# A nanobody against a DUF3846 domain-containing protein

The site on this bacterial DUF3846 domain-containing protein posed a problem of mixed chemistry. Its strands and loops set hydrophobic side chains among acidic and basic ones, so a binder had to cover nonpolar surface while compensating any polar groups it took out of water.

Target sequence: MKAILIDPRGKPPVSEIDVVNELEPLQKIVGGYLEAHRLESGDLLLVDEDYNMKANPKFKGKFDIKWVVRPGRTRTDIFGGRGLIVGSKGDNFTDPKLNLLAASRLANIHIS

Starting nanobody: EVQLQESGGGLVQAGGSLRLSCAASGRFFSVSPMGWFRQAPGKEREFVAEISVSGGRTYYADSVKGRFTISRDNAKNTVYLQMNSLKPEDTAVYYCAAGFGGLRIASYWGQGTQVTVSS

In silico complex, binder last:
Amino acid sequence: MKAILIDPRGKPPVSEIDVVNELEPLQKIVGGYLEAHRLESGDLLLVDEDYNMKANPKFKGKFDIKWVVRPGRTRTDIFGGRGLIVGSKGDNFTDPKLNLLAASRLANIHIS
Amino acid sequence: EVQLQESGGGLVQAGGSLRLSCAASGRFFSVSPMGWFRQAPGKEREFVAEISVSGGRTYYADSVKGRFTISRDNAKNTVYLQMNSLKPEDTAVYYCAAGFGGLRIASYWGQGTQVTVSS
């Protein structure tokens, strides 16, 4: 399965990778138990649910996503560590609808 | 689609206990925080409890803290609400809920189960 990796300390920080579509391999990539966030494309952003509770997280750095809550209102959500963007069809993960360029514009990597 | 089905509601005397169950379908259970909300007649739906994907973090409304316990069994795709020391003001329809992420915006709801606490 294809996925888009957001890694604030990575070079490049946003890349396309192949992943095993199973819970444990996906958790290993992210470095913790997964929490899903729905993107405007209908794709899911998978992040470490406990990043902010960890004294020494495996993957460091932060990024944010800006999305429209409703017409005329936006929200910025900040995430720690790695993120994985995957597609969603029914109750299964699939290849993302977002391409690498669109995901690179969506994710704002925090420097420092 | 995620489907949620509650069970375990009923009539109980004050001071008694009930255990609610919520069976969830689909892969999203393994990546979704789960929660319970309740709605008494003529009142707004209110938050009761939430549990993280791993089960390692729990959150409770002040009105139920110390009396209610949320838990989950990811192998059975089931979330539970253990309700102890029940009071008449706990009388409500209890809804299982699933959401996507830390926004606490529930995207999926069960049909609800009635809990009635008599004095």
């Amino acid at each position: 399965m294809k996925a888009i990796l957001i890694d604030p300390r990575g070079k490049p920080p946003v890349s396309e990778i192949d992943v095993v579509n199973e819970l444990e391999p996906l958790q290993k990539i992210v470095g913790g138990y997964l929490e899903a966030h729905r993107l405007e494309s209908g794709d899911l952003l998978l992040v470490d649910e406990d990043y902010n509770m960890k004294a020494n997280p495996k993957f460091k750095g932060k990024f944010d996503i800006k999305w429209v809550v409703r017409p005329g209102r936006t929200r910025t959500d900040i995430f720690g560590g790695r993120g994985l963007i995957v597609g969603s069809k029914g109750d299964n993960f699939t290849d993302p609808k977002l391409n690498l360029l669109a995901a690179s514009r969506l994710a704002n990597i925090h420097i420092s | 689609e995620v489907q949620l089905q509650e069970s375990g509601g009923g009539l109980v005397q004050a001071g008694g206990s009930l255990r609610l169950s919520c069976a969830a379908s689909g892969r999203f259970f393994s990546v979704s925080p789960m929660g319970w909300f309740r709605q008494a007649p003529g009142k707004e739906r209110e938050f009761v409890a939430e549990i993280s994907v791993s089960g390692g973090r729990t959150y409770y409304a002040d009105s139920v803290k110390g009396r209610f316990t949320i838990s989950r069994d990811n192998a059975k795709n089931t979330v539970y609400l253990q309700m102890n020391s029940l009071k008449p003001e706990d009388t409500a329809v209890y809804y299982c809920a699933a959401g996507f992420g830390g926004l606490r915006i529930a995207s999926y709801w069960g049909q609800g189960t009635q809990v009635t606490v008599s004095s």

Nothing here was measured; every structure and outcome was computed. Residues are numbered sequentially along each chain, rather than by an antibody scheme. Each design was made from the best one so far, called the working design, and compared with it.

## 1. G56D/L103D

The predicted binding call for G56D/L103D was a large gain. The starting nanobody could not be placed reliably on the target, but this design could. Asp103 in CDR3 formed a salt bridge with target Arg75, while Asp56 in CDR2 lay near the like charge of target Asp50. The bridge seemed the likelier benefit, although neither replacement was tried alone. This became the working design.

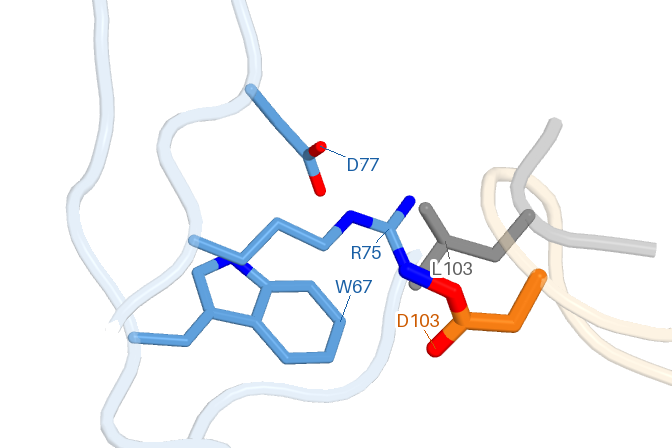
L103D beside target Trp67, Arg75 and Asp77, with the old side chain gray, the new one orange and target residues blue. In every panel, a dashed line is a polar contact in that particular model; the text counts only contacts that most of the models share.

## 2. R27W/S52N/F100A

For R27W/S52N/F100A, the computed verdict was a greatly impaired binder, with no dependable placement. Arg27 in CDR1 had hydrogen-bonded to target Asn21, and Phe100 in CDR3 had rested against target Ala36, Arg38 and Leu44. Ser52 in CDR2 had only grazed target Glu49. Losing either arginine's polar reach or phenylalanine's broad surface could have been costly.

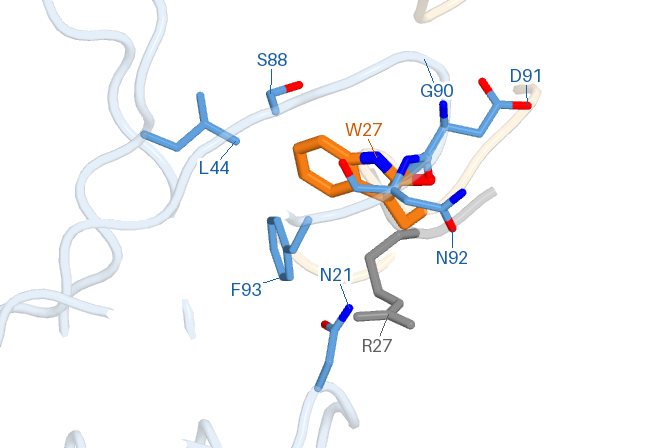
R27W with target Asn21, Asp91, Phe93 and their neighbours.

## 3. G26Y

G26Y made predicted binding much weaker and left the binding geometry uncertain. The backbone of Gly26 in CDR1 had hydrogen-bonded to target Asp91. Glycine adopts conformations that other residues resist, so tyrosine may have distorted the loop or simply lacked room.

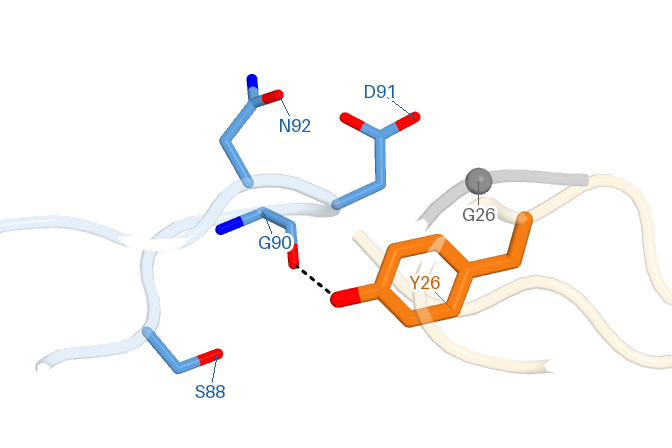
G26Y near target Ser88, Gly90, Asp91 and Asn92.

## 4. R27T/G101Q/G102Q

The call for R27T/G101Q/G102Q was a large predicted loss, and no credible complex emerged. Threonine was probably too short to reproduce the contacts of Arg27 with target Asn21, Asp91 and Phe93. In CDR3, the Gly101 backbone had hydrogen-bonded to target Ala36 and His37, with Gly102 brushing the latter. Glutamines may have crowded this close approach.

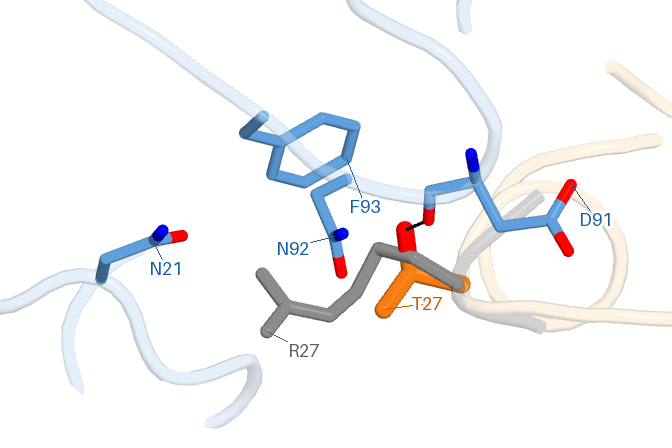
R27T with target Asn21, Asp91, Asn92 and Phe93.

## 5. G102S/D103L

The G102S/D103L design was modelled as a severely impaired binder, without a settled position. Restoring leucine removed the carboxylate that had paired with target Arg75. This seemed more consequential than altering the faint contact between Gly102 and target His37, though the effects were not separated.

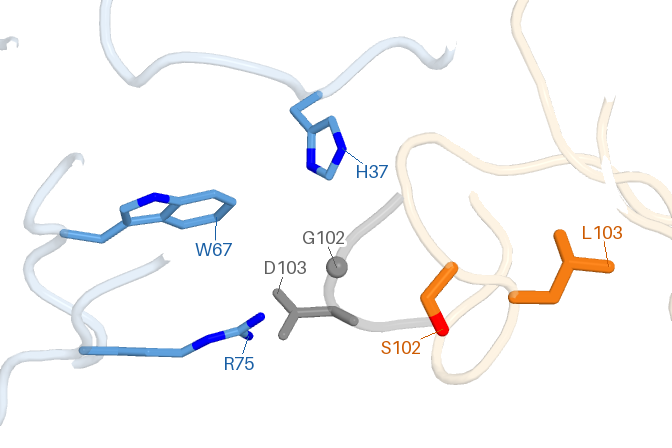
D103L and G102S laid onto the earlier design's pose, near target His37, Trp67 and Arg75.

## 6. V31I/V53I/G101Q

V31I/V53I/G101Q made computed binding far weaker, with no trustworthy arrangement of the partners. Val31 in CDR1 had nestled among target Leu34, Ala36 and Phe93, and Val53 in CDR2 against target Glu49. Both Val31 and Gly101 had bonded backbone to backbone with target Ala36. Such bonds demand close spacing, which even modest added bulk might have disturbed.

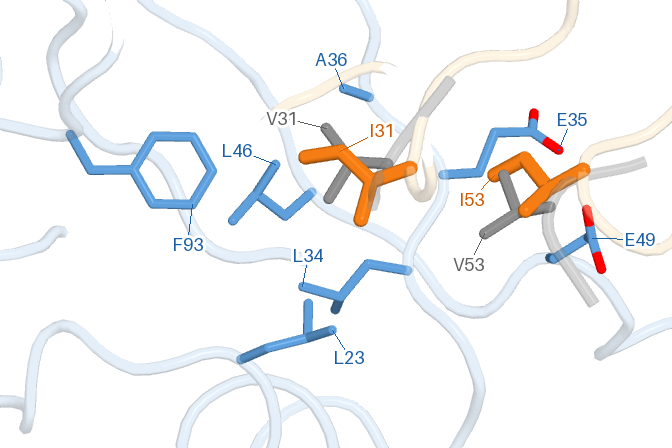
V31I and V53I with target residues including Leu34, Ala36, Glu49 and Phe93.

## 7. G26Y/R57S/G102D

The prediction for G26Y/R57S/G102D was a heavy loss, with no reliable placement. Arg57 in CDR2 had formed salt bridges with target Glu49 and Asp50, which serine could not replace, and Asp102 added charge where glycine had skimmed target His37. Because G26Y alone had already unsettled the complex, the cost of its companions remained unknown.

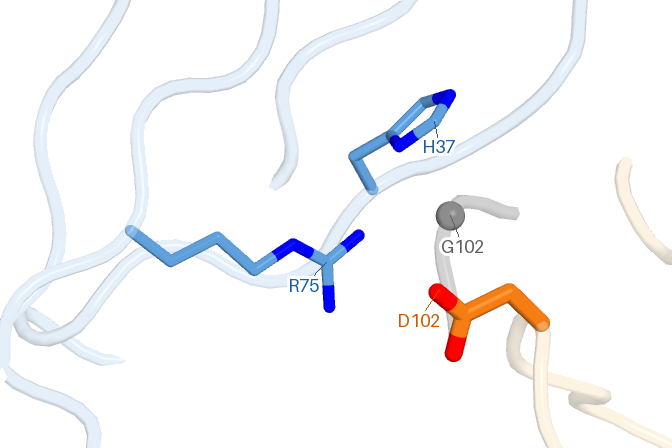
G102D laid onto the earlier design's pose, beside target His37 and Arg75.

## 8. G101I

The computed verdict on G101I was a badly impaired binder that lacked a well-defined bound position. This design isolated the glycine whose backbone had bonded to target Ala36 and His37. A branched side chain probably obstructed the approach to that strand, a reading consistent with both designs containing Gln101.

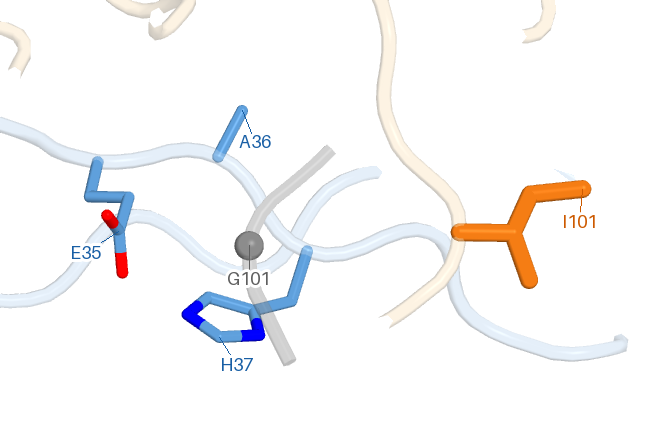
G101I laid onto the earlier design's pose, alongside target Glu35, Ala36 and His37.

## 9. F28I/V31W/S54R

F28I/V31W/S54R sharply weakened predicted binding, leaving no convincing complex. Phe28 in CDR1 had made only glancing contact with target Asp91. Tryptophan may have overfilled the space Val31 occupied beside target Leu34 and Phe93, while arginine removed the small Ser54 hydroxyl that linked CDR2 to target Glu49. The loss could not be assigned to one replacement.

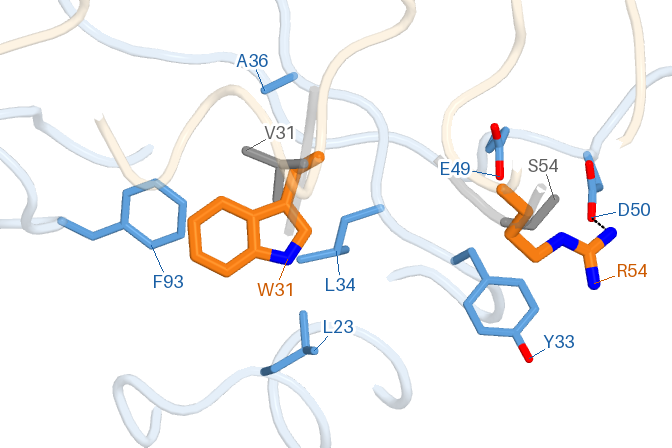
V31W and S54R with target residues including Tyr33, Leu34, Glu49 and Phe93.

## 10. D56E/F100L

The binding call for D56E/F100L was a predicted loss. Glu56 remained near the negative charge of target Asp50, and Leu100 kept none of the ring's contacts with target Ala36, Arg38 and Leu44. Binder Gly101 also lost its hydrogen bonds and Ser30 left target Leu23, although Pro33 gained contact with target Glu35. The aromatic ring may have helped to seat CDR3.

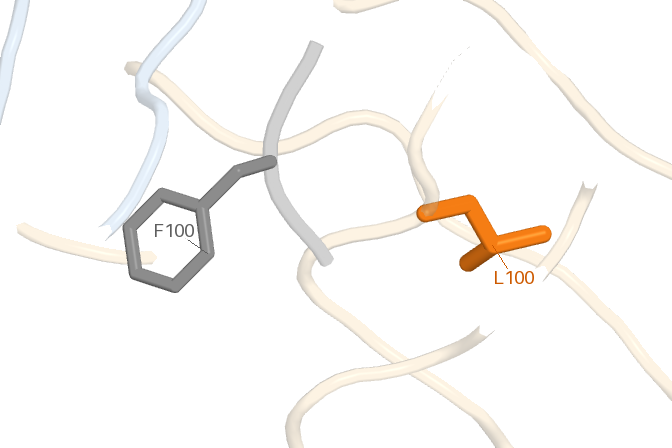
F100L with the old binder laid onto the new pose and no target residue close enough to draw.

## 11. G99L/G102K/S107E

For G99L/G102K/S107E, the predicted verdict was a greatly improved binder. Where glycine had scarcely reached target His37, Lys102 lay against target His37, Asp77 and Phe79 and hydrogen-bonded to the backbone of target Ile78. Lysine suits such a setting because its long hydrocarbon stem ends in a hydrogen-bond donor. Glu107 formed a salt bridge with target Arg38, where serine had made no lasting contact. Position 99 engaged the target neither before nor after.

Elsewhere, Phe28 settled against target Leu44, Ser88 and Phe93, while Phe100 lost contact with target Arg38 and Gly101 lost its bond to target His37. Credit could not be divided, and all three CDR3 replacements entered the working design.

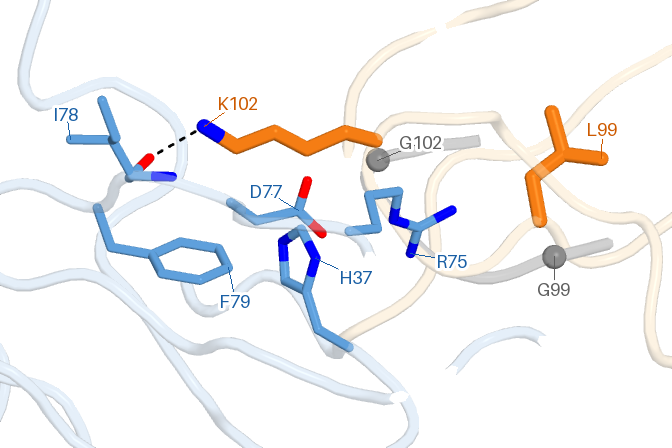
G102K and G99L with target His37, Arg75, Asp77, Ile78 and Phe79.

## 12. D103W

D103W made modelled binding much weaker. Tryptophan still lay against target Arg75, but the salt bridge was gone. Together with the designs carrying Leu103, this suggested that the position needed negative charge more than nonpolar surface.

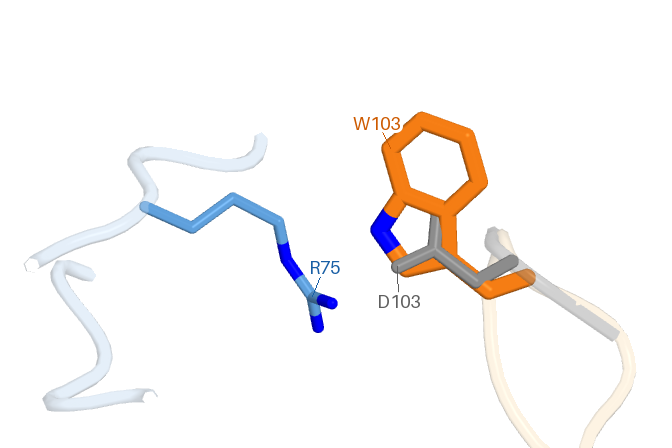
D103W beside target Arg75.

## 13. S54F

The computed call for S54F was a large loss. Phe54 retained contact with target Tyr33 and the backbone bond to target Glu49, but lacked serine's side-chain bond to that glutamate. Binder Asp56 also came close to the same carboxylate. A hydrogen bond had apparently been traded for repulsion.

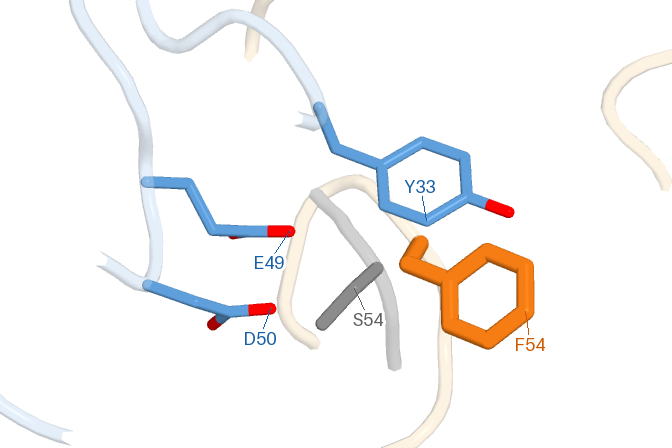
S54F with target Tyr33, Glu49 and Asp50.

## 14. F28L/S54P/G55K

The F28L/S54P/G55K design was predicted to be a far poorer binder, with no secure placement. Proline has neither a hydroxyl nor a backbone NH, so it could not donate hydrogen bonds to target Glu49 as serine can. Leu28 removed a ring that had touched target Leu44 and Phe93, and Lys55 replaced a CDR2 glycine with no persistent contact. Any of these could have contributed.

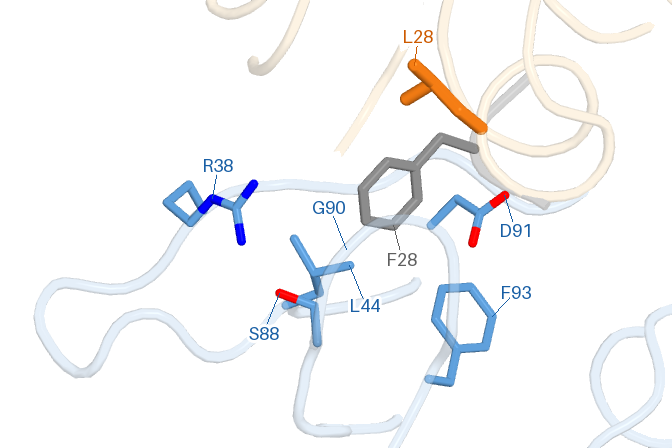
F28L with target Leu44, Ser88, Phe93 and nearby residues.

## 15. V53N

V53N made expected binding far weaker. Asn53 kept the backbone bond to target Glu49 and added a hydrogen bond to the backbone of target Leu34. However, valine's packing against Glu49 vanished, as did that of binder Pro33 against target Glu35. The new bond probably did not repay the lost fit and the cost of dehydrating an amide.

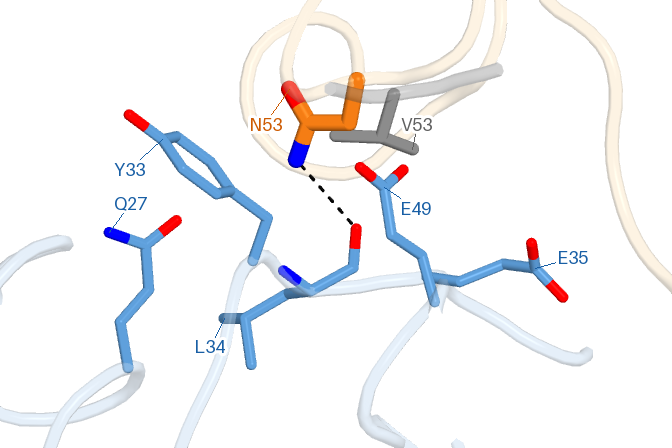
V53N among target Gln27, Tyr33, Leu34, Glu35 and Glu49.

## 16. F28I

The binding call for F28I was a predicted gain. Ile28 gave up the ring's contacts with target Leu44, Ser88 and Phe93, and instead rested against target Asp91 and hydrogen-bonded to it through the backbone. The smaller side chain may have let CDR1 fit that loop better. The replacement was kept; in design 9, its companions or the different background had evidently hidden any benefit.

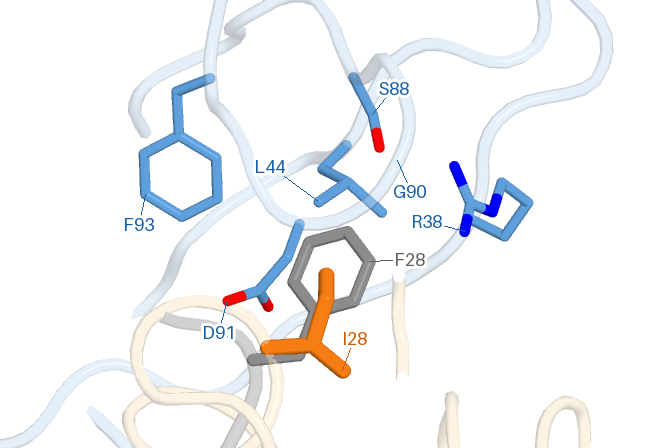
F28I with target residues including Leu44, Ser88, Asp91 and Phe93.

## 17. V31A/Y108M

For V31A/Y108M, the computed verdict was a greatly impaired binder. Ala31 kept its backbone bond to target Ala36 and its contact with target Leu34, but no longer packed against target Ala36, Leu46 or Phe93. In CDR3, Met108 merely brushed target Arg38, to which tyrosine had hydrogen-bonded. Rearranged CDR1 contacts, including a salt bridge from Arg27 to target Glu22, did not compensate. Either replacement could have dominated.

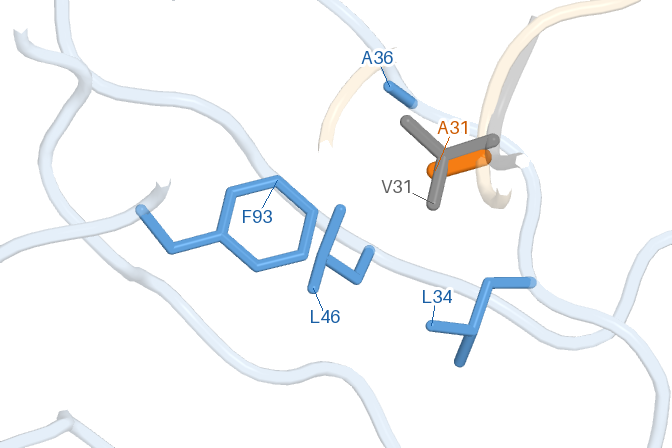
V31A with target Leu34, Ala36, Leu46 and Phe93.

## The resulting nanobody

Design 16 was the best overall, carrying F28I/G56D/G99L/G102K/L103D/S107E. It was predicted to bind far better than the starting nanobody, through a confidently modelled interface.

Final sequence: EVQLQESGGGLVQAGGSLRLSCAASGRIFSVSPMGWFRQAPGKEREFVAEISVSGDRTYYADSVKGRFTISRDNAKNTVYLQMNSLKPEDTAVYYCAALFGKDRIAEYWGQGTQVTVSS

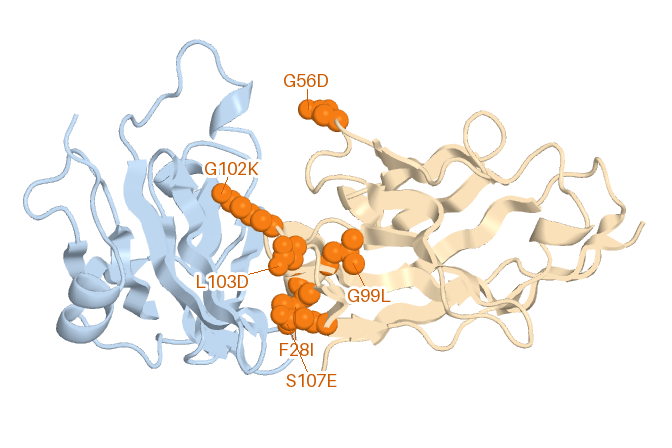
The whole final complex, with the target pale blue, the binder pale orange and side chains that differ from the start as orange spheres.

## What the predictions favored

At the centre, the predictions favored backbone pairing with target Ala36 through a medium-sized hydrophobic Val31 and an unencumbered Gly101, with aromatic Phe100 alongside. Around this core they favored complementary side chains: acidic Asp103 facing target Arg75, Glu107 and Tyr108 facing target Arg38, and a long Lys102 reaching target Asp77 to Phe79. Of these, only Asp103 was tested alone.

Target Glu49 was best served by nonpolar Val53 and the small hydroxyl of Ser54. Target Asp91 was held by Gly26, Arg27 and Ile28, with the arginine also reaching target Asn21.

The predictions argued against bulk at binder positions 26 and 101, nonpolar replacements at 54 and 103, and an amide at 53. Resizing Val31 and shrinking Phe100 also appeared unfavorable, although those changes were tried only in combination with others.